The starting design is a 71-residue minibinder with three helices, and it has no confidently predicted pose on its target, a SUKH-3 immunity protein from a Streptomyces toxin-antitoxin system. Every structure and binding outcome here is computed, not measured.

Target: MTTAEHLDTIDRLRAKEFPPEPVRTGGDSSGPGFHLVQLARTQDFWDDDGTGRIEAADQIGAEYGALAQAVTDRWGEPQVFGLGSLRDRGFDGEEIPQPWGEIGDSTDHVHLWRVGARWLVAYVAQWSGEDPYRLMAGVTVTDPP

Starting design: FSIEEIEELKFEIKRLFYRMKRFAADDERYQRLTERFKKLRNENSEEAFKKLQKIYESLEELYKEFRRKRQ

This is the structural model for those sequences.
Amino acid sequence: MTTAEHLDTIDRLRAKEFPPEPVRTGGDSSGPGFHLVQLARTQDFWDDDGTGRIEAADQIGAEYGALAQAVTDRWGEPQVFGLGSLRDRGFDGEEIPQPWGEIGDSTDHVHLWRVGARWLVAYVAQWSGEDPYRLMAGVTVTDPP
Amino acid sequence: FSIEEIEELKFEIKRLFYRMKRFAADDERYQRLTERFKKLRNENSEEAFKKLQKIYESLEELYKEFRRKRQ
């Protein structure tokens, strides 16, 4: 899929109603006040000798950079927001509001754009060390904690 | 059980692995649980579901142990 198709997906998310209860389908996750979608993914790395992982990371990183620039061109300058302290807070017993709990369980940082009363988010996720890298985008009404 | 339930369980296991990796990656118990999960990652049987439940329970206990050590 192209960066233009990713932007079309983001526009659809911005117009989509939030479900009253959490819903997970494939690589997508939605709930009260948020949508998270998988825009692209790599292969997994369970049988990789390290070469495929490096190439996949470079490729998904380039796709992420192109997406971030396209979103910036349309909606303005982002913040880059680190999630390490958020995970430490959750580990220490603080409740982390969704979608930030799920996002922080998959990545170390995000790009954020404030658009009206909402946040657009983009990031590269990998839940376990052998899982695919996934290019993710989302929309949420919930401020980053 | 359903395919949706086993996939949701796999997802929650992956979230715990990620949450713990920066302080548990070198722990032998964490590593053994990762290898057990690897063997089941593409399985969809009732037997696999039960084994995945045990992995999840073991990961939760390990997570709680690491939390207690930080207090």
């Amino acid at each position: 899929m192209t960066t233009a198709e990713h932007l079309d997906t983001i526009d659809r998310l911005r117009a989509k109603e939030f479900p009253p209860e959490p819903v997970r389908t494939g690589g997508d996750s939605s709930g009260p006040g948020f949508h998270l979608v998988q825009l692209a993914r790599t292969q997994d790395f369970w049988d990789d000798d390290g070469t495929g992982r490096i190439e996949a990371a470079d490729q998904i990183g380039a796709e992420y950079g192109a997406l971030a620039q396209a979103v910036t061109d349309r909606w303005g300058e982002p913040q880059v927001f680190g999630l390490g302290s958020l995970r430490d807070r959750g580990f220490d017993g603080e409740e982390i509001p969704q979608p930030w709990g799920e996002i922080g369980d998959s990545t170390d940082h995000v790009h954020l754009w404030r658009v009206g009363a909402r946040w657009l988010v983009a990031y590269v996720a990998q839940w376990s060390g052998e899982d695919p890298y996934r290019l993710m985008a989302g929309v949420t009404v919930t401020d980053p904690p | 059980f359903s395919i949706e339930e086993i996939e949701e369980l796999k997802f929650e296991i992956k979230r715990l692995f990620y949450r713990m990796k920066r302080f548990a990656a070198d722990d032998e118990r964490y590593q053994r649980l990762t290898e057990r999960f690897k063997k089941l990652r593409n399985e969809n049987s009732e037997e696999a579901f039960k084994k995945l439940q045990k992995i999840y329970e073991s990961l939760e206990e390990l997570y709680k142990e690491f939390r207690r050590k930080r207090q």

Each design makes one or more swaps in the binder, beginning from the best design so far, and is compared with it.

## Design 1: Two phenylalanines

Problem: Phe23Tyr is in helix 1 and Phe66Val in helix 3. Without a reliable pose, neither old residue has contacts we can assign. Does predicted binding drop?

Solution: No, it climbs, and both swaps stay. Tyr23 hydrogen bonds to target Asp88, and both new residues pack against target Phe91. The added hydroxyl may help fix the pose, though the two effects cannot be separated.

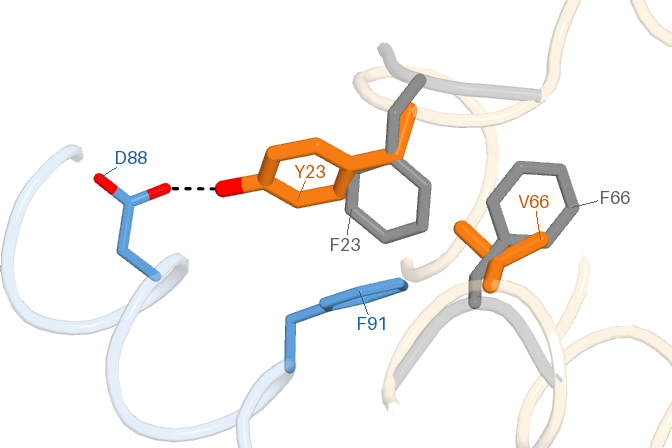
Phe23Tyr and Phe66Val near target Asp88 and Phe91, with old side chains gray, new ones orange and target residues blue. Dashes in these pictures mark polar contacts in a single prediction; the text follows the consensus of the predictions, so the two can differ.

## Design 2: Position 8

Problem: Glu8, in helix 1, forms a salt bridge with target Arg24. True or false: Glu8Arg is predicted to favor binding.

Solution: False; it disfavors binding and is dropped. Arg8 finds no lasting partner, probably because an attraction to target Arg24 has become a repulsion.

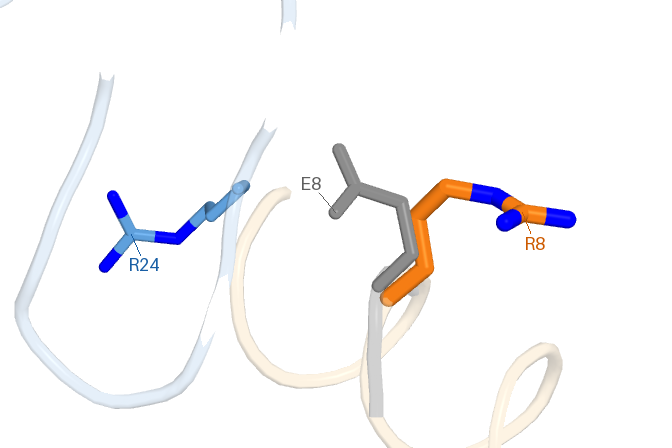
Glu8Arg beside target Arg24.

## Design 3: Histidine and lysine

Problem: Glu8His replaces the same acid, while Arg67Lys changes a helix 3 residue resting on target Phe91 and Asp92. Is this predicted to be the better binder?

Solution: No, it is predicted worse. Lys67 keeps both contacts, but His8 makes no stable ones. The missing salt bridge to target Arg24 is the likelier cause, as it also vanishes in design 2.

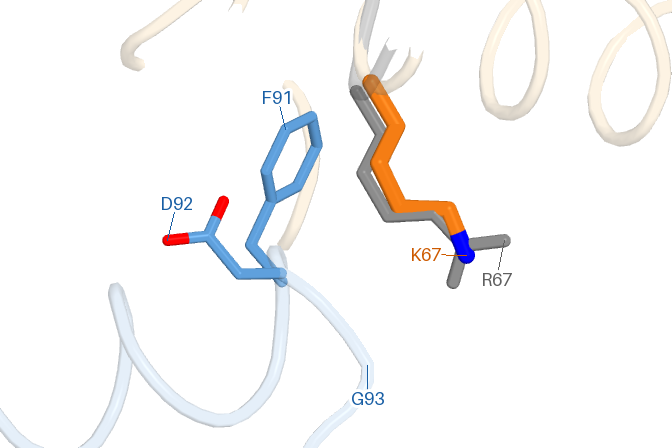
Arg67Lys near target Phe91, Asp92 and Gly93.

## Design 4: Positions 14 and 70

Problem: Lys14, in helix 1, lies against target Trp127 and Ser128 and pairs with Asp131. Arg70, in helix 3, touches target Phe91 and pairs with Asp88 and Asp92. What do Lys14Ile and Arg70His do to predicted affinity?

Solution: They lower it sharply, leaving no reliable pose. Removing salt bridges at two separate patches may be more than this interface can bear.

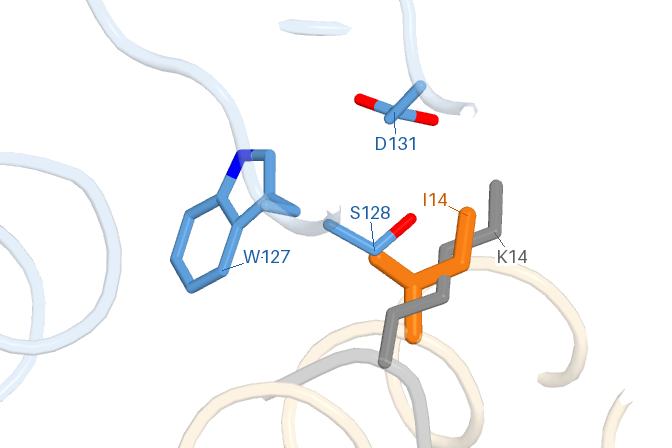
Lys14Ile near target Trp127, Ser128 and Asp131.

## Design 5: Along helix 1

Problem: The swaps are Lys10Arg, Arg15Met, Leu16Val and Tyr18Gly. Lys10 and Leu16 have no regular target contacts. Arg15 pairs with target Asp105 and touches Glu102, close to the like-charged Arg24. Tyr18 lies against target Arg87, Asp105, Ser106, Thr107 and Trp127, hydrogen bonding to Thr107's backbone. How does predicted binding shift, if at all?

Solution: It stays about level, so nothing is kept. Met15 packs against target Trp127, and Gly18 makes a backbone-to-backbone hydrogen bond with it. Arg10 and Val16 remain uninvolved. Gains and losses may be cancelling.

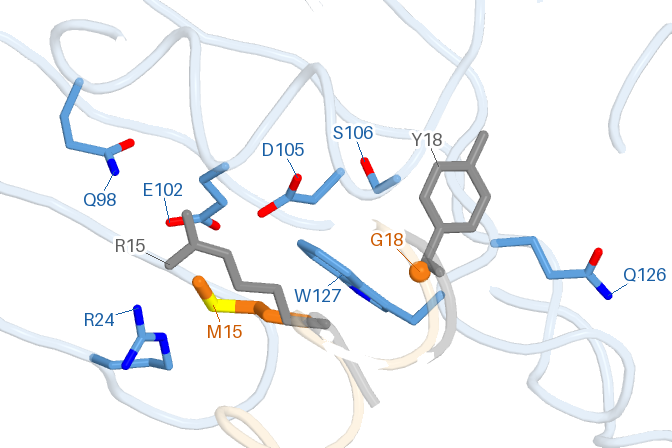
Tyr18Gly and Arg15Met near target Arg24, Glu102, Asp105 and Trp127.

## Design 6: Glutamine and glycine

Problem: Glu4Gln changes a helix 1 residue with no regular target contact, and Tyr18Gly again removes the ring lying between target Arg87 and Trp127. Does modelled binding drop?

Solution: No, it climbs a long way, and both swaps carry forward. Gln4 only grazes target Arg24, while Gly18 again bonds to Trp127's backbone. In helix 2, Thr34 now meets target Trp46 and Lys38 pairs with Asp47. Losing the bulky ring plausibly lets the binder settle closer, although Gln4 may contribute.

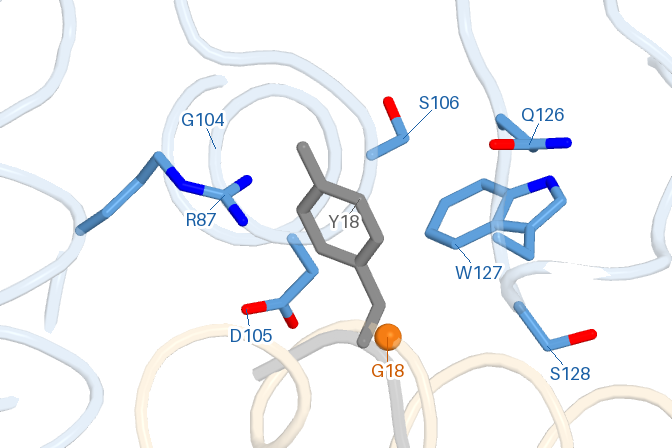
Tyr18Gly near target Arg87, Asp105 and Trp127.

## Design 7: Two branched side chains

Problem: Tyr23 hydrogen bonds to target Asp88 and packs against Phe91. Lys38 rests on target Trp46 and pairs with Asp47. True or false: Tyr23Ile with Lys38Val is predicted to favor binding.

Solution: False; the pair strongly disfavors it. Both new residues still touch their aromatic neighbors, but neither can bond to an aspartate. Greasy contact alone seems insufficient at one or both sites.

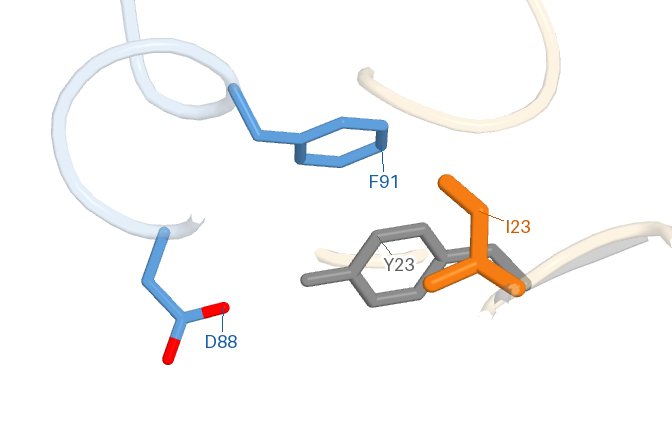
Tyr23Ile beside target Asp88 and Phe91.

## Design 8: Position 15

Problem: Arg15 touches target Glu102 and Trp127 and forms a salt bridge with Asp105, with Arg24 nearby. Is Arg15Met alone predicted to give the better binder?

Solution: No, it is predicted worse. Met15 packs against target Arg24 and Trp127, but the Asp105 bridge goes, as does one between binder Arg22 and target Asp88. In this setting, the packing apparently does not repay those losses.

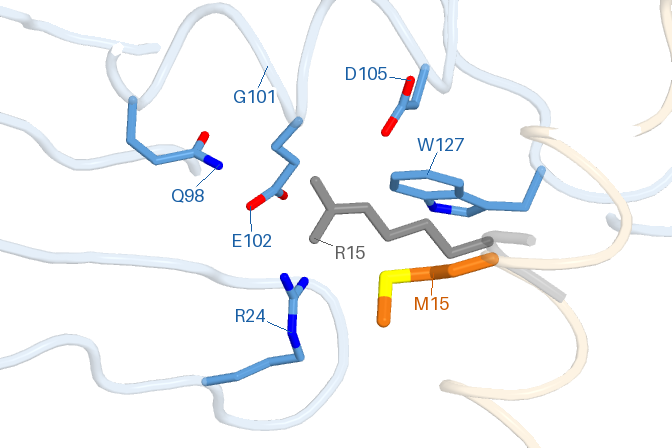
Arg15Met near target Arg24, Glu102, Asp105 and Trp127.

## Design 9: Four neutral replacements

Problem: Lys14 and Arg15 pair with target Asp131 and Asp105, respectively. Tyr23 hydrogen bonds to target Asp88, and Tyr63, in helix 3, packs against target Phe91 and bonds to its backbone. What do Lys14Met, Arg15Gln, Tyr23Phe and Tyr63Gln do to predicted affinity?

Solution: They lower it. Met14 and Gln15 touch target Trp127, and Gln15 hydrogen bonds to Asp105. Phe23 and Gln63 still meet target Phe91. Two salt bridges and both tyrosine hydrogen bonds are gone, and any of them could matter.

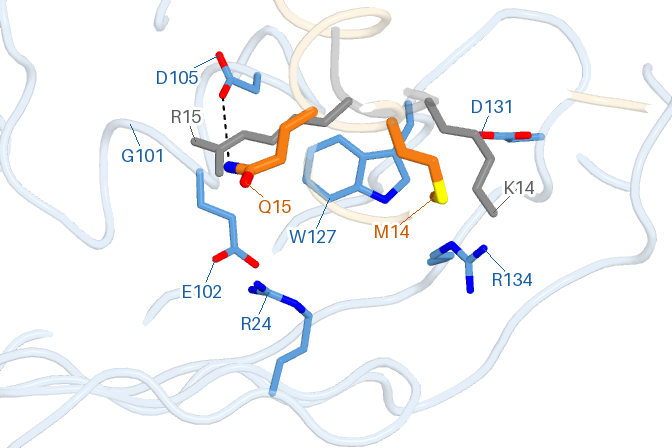
Arg15Gln and Lys14Met near target Asp105, Trp127 and Asp131.

## Design 10: A shorter acid

Problem: Glu12, in helix 1, has no consistent contact with the target. How does Glu12Asp shift predicted binding?

Solution: It makes no real difference and is not kept. Asp12 also lacks a partner, so an unchanged charge in an unengaged spot probably has little to disturb.

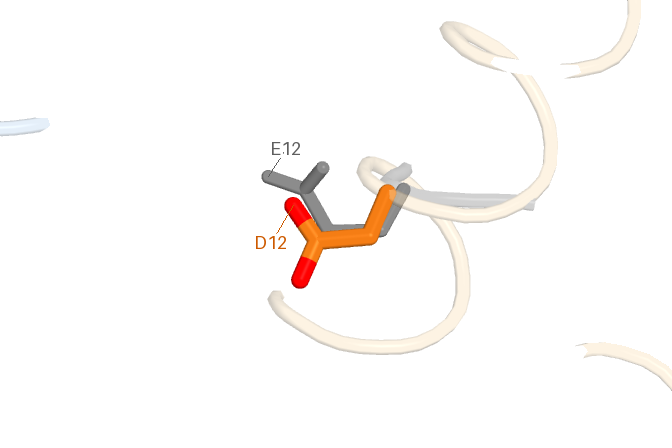
Glu12Asp, with no target residue close enough to draw.

## Design 11: Four arginines

Problem: Arg15 and Arg19, in helix 1, both pair with target Asp105. Arg41, in helix 2, rests on target Trp46 and pairs with Asp47, while Arg67 touches target Phe91 and Asp92. With Arg15Gln, Arg19Lys, Arg41Gln and Arg67Asp, does predicted binding drop?

Solution: Yes, steeply, and no dependable pose remains. Stripping positive charge from a binder facing so many acids is a likely cause, but no single swap can be blamed.

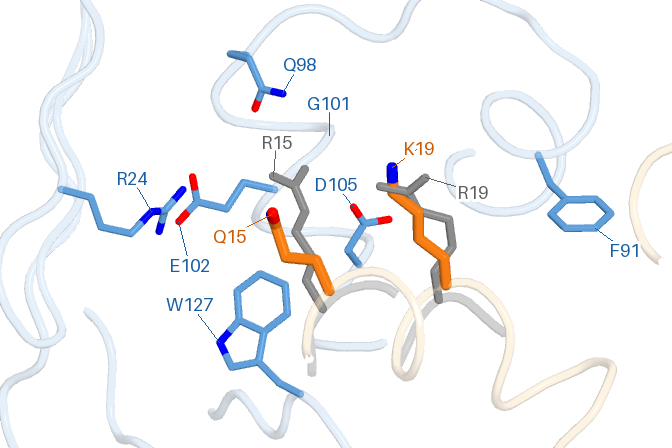
Arg15Gln and Arg19Lys near target Glu102, Asp105 and Trp127.

## Design 12: Position 17

Problem: Phe17, in helix 1, only brushes target Trp127 and Ser128. True or false: Phe17Arg is predicted to favor binding.

Solution: True, and this becomes the best design so far. Arg17 packs against target Trp46 and forms a salt bridge with Glu130, so its reach and charge seem to suit this acidic loop. Elsewhere, binder Glu12 gains a bridge to target Arg24, while binder Lys14 loses its bridge to target Asp131.

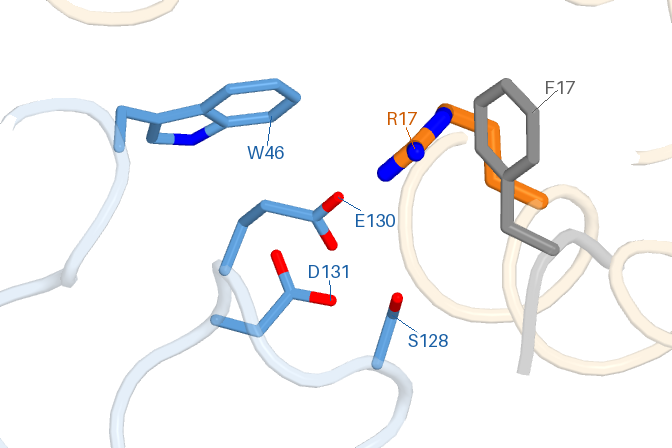
Phe17Arg near target Trp46, Ser128, Glu130 and Asp131.

## Design 13: Early in helix 1

Problem: Glu8 now rests against target Arg24, and Phe11 against target Arg24 and Trp127. Is the Glu8Val and Phe11Arg variant predicted to be the better binder?

Solution: No, it is predicted much worse and has no reliable pose. Removing an acid and adding a positive charge beside target Arg24 probably creates repulsion, and Phe11's aromatic packing is lost too.

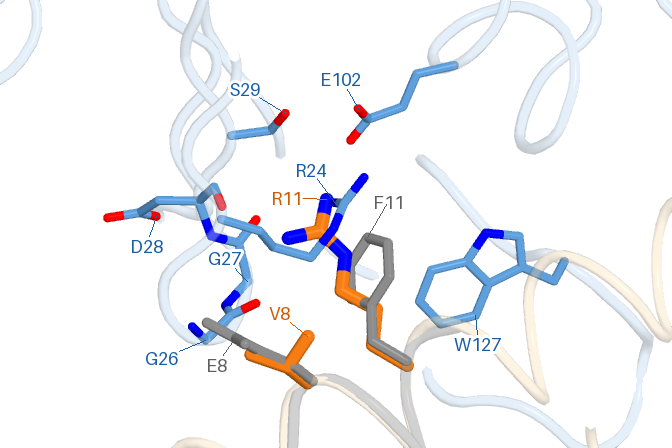
Phe11Arg and Glu8Val, laid onto the earlier design's pose, near target Arg24 and Trp127.

## Design 14: Positions 11, 14, 15 and 63

Problem: Phe11, Lys14 and Arg15 all touch target Trp127. Lys14 also touches target Asp131, Arg15 pairs with target Asp105, and Tyr63 rests on target Phe91. What do Phe11Met, Lys14Glu, Arg15Met and Tyr63Gln do to predicted affinity?

Solution: They raise it, and all four are kept. Met11 packs against target Gly26, Trp127 and Arg134, Met15 against target Arg24 and Trp127, and Gln63 against target Phe91. Glu14 forms a salt bridge with target Arg134, despite lying near Asp131, which now pairs with binder Arg17. Arg15Met alone is unfavorable in design 8, so its value may depend on these new neighbors, or the other swaps may outweigh its cost.

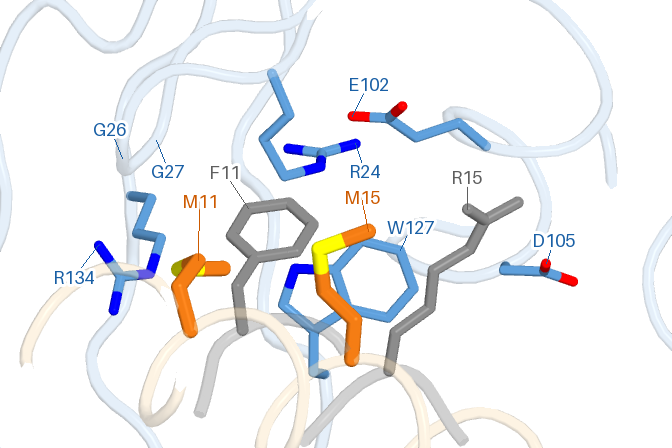
Arg15Met and Phe11Met near target Arg24, Gly26, Trp127 and Arg134.

## Design 15: Rings at 17 and 19

Problem: Arg17 rests on target Trp46 and pairs with Glu130 and Asp131, while Arg19 pairs with target Asp105. How do Arg17His and Arg19Tyr shift predicted binding?

Solution: It shifts far downward. His17 still touches target Trp46 and Tyr19 finds target Phe91, but ring packing evidently cannot replace the lost salt bridges.

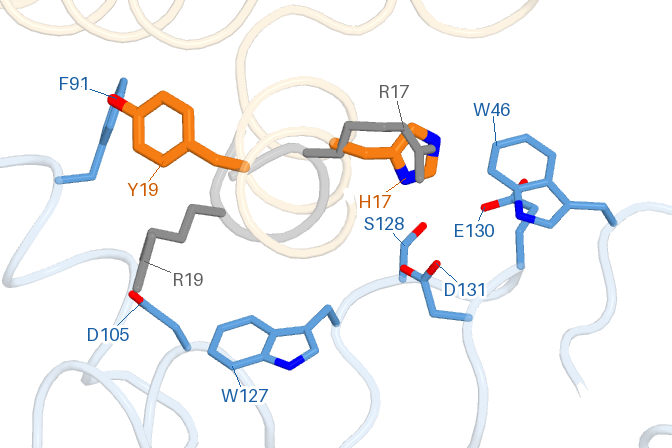
Arg17His and Arg19Tyr near target Trp46, Phe91, Asp105, Glu130 and Asp131.

## Design 16: Two tyrosines

Problem: Glu14 touches target Trp127 and Asp131 and pairs with Arg134. Arg41 rests on target Trp46 and pairs with Asp44 and Asp47. With Glu14Tyr and Arg41Tyr, does computed binding drop?

Solution: Yes, heavily. Tyr14 packs against target Asp131 and Pro132, and Tyr41 holds no lasting contact. Both sites lose their charge pairing, which probably explains the fall.

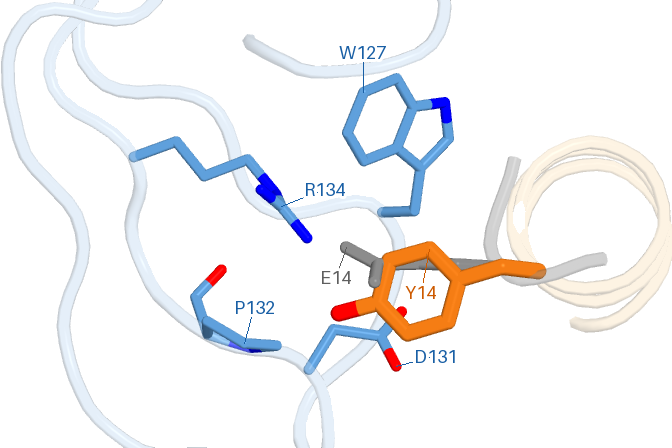
Glu14Tyr near target Trp127, Asp131, Pro132 and Arg134.

## Design 17: Positions 15 and 22

Problem: Met15 packs against target Arg24 and Trp127. Arg22, in helix 1, lies against target Arg87 and pairs with Asp88. True or false: Met15Gln with Arg22Lys is predicted to favor binding.

Solution: False; it strongly disfavors binding. Gln15 hydrogen bonds to target Arg24 and still touches Trp127, while Lys22 keeps the bridge to target Asp88 but leaves Arg87. Poorer packing may contribute, though these modest contact changes do not explain so large a loss.

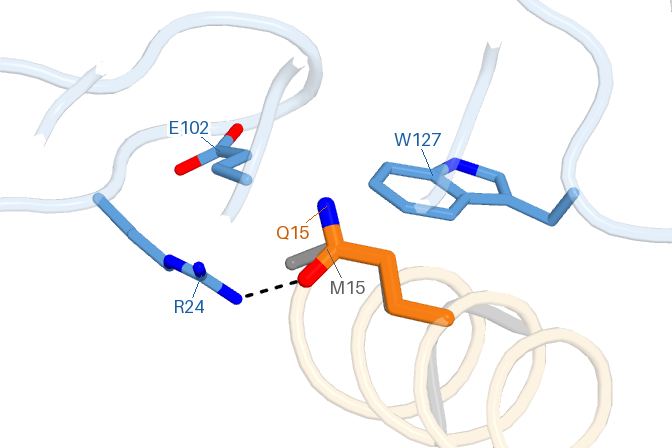
Met15Gln near target Arg24, Glu102 and Trp127.

## What the target wants

The best overall is design 14, with a confidently modelled interface and far better predicted binding than the start. It carries Glu4Gln, Phe11Met, Lys14Glu, Arg15Met, Phe17Arg, Tyr18Gly, Phe23Tyr, Tyr63Gln and Phe66Val.

Final design: FSIQEIEELKMEIEMLRGRMKRYAADDERYQRLTERFKKLRNENSEEAFKKLQKIYESLEELQKEVRRKRQ

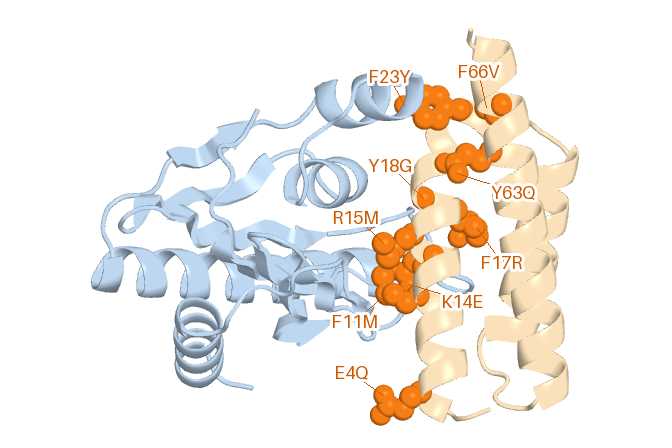
The whole final complex, with the target pale blue, the binder pale orange and side chains that differ from the start as orange spheres.

The predictions favor packing around three aromatic residues of the target, each flanked by matched charges. At target Trp127, the binder offers flexible, nonpolar Met11 and Met15, favored as part of a combination, with tiny Gly18 nearby. Binder acids Glu12 and Glu14 meet target Arg24 and Arg134. Long basic side chains serve the neighboring acids: binder Arg17 and Lys21 reach target Glu130, Arg17 also reaches Asp131, and binder Arg19 holds target Asp105.

At target Trp46, binder Thr34, Phe37, Lys38 and Arg41 provide packing, and the two basic residues engage target Asp47, with Arg41 also reaching Asp44. Around target Phe91 sit binder Tyr23, Gln63, Val66, Arg67 and Arg70. Here the predictions favor keeping Tyr23's hydroxyl and Arg22's charge toward target Asp88, and Arg70 toward target Asp92.

They disfavor losing the acid at binder position 8, adding positive charge early in helix 1 near target Arg24, and, in most combinations tried, trading salt bridges for rings or short greasy side chains. Because most swaps come in groups, these preferences are firmer for whole patches than for single positions.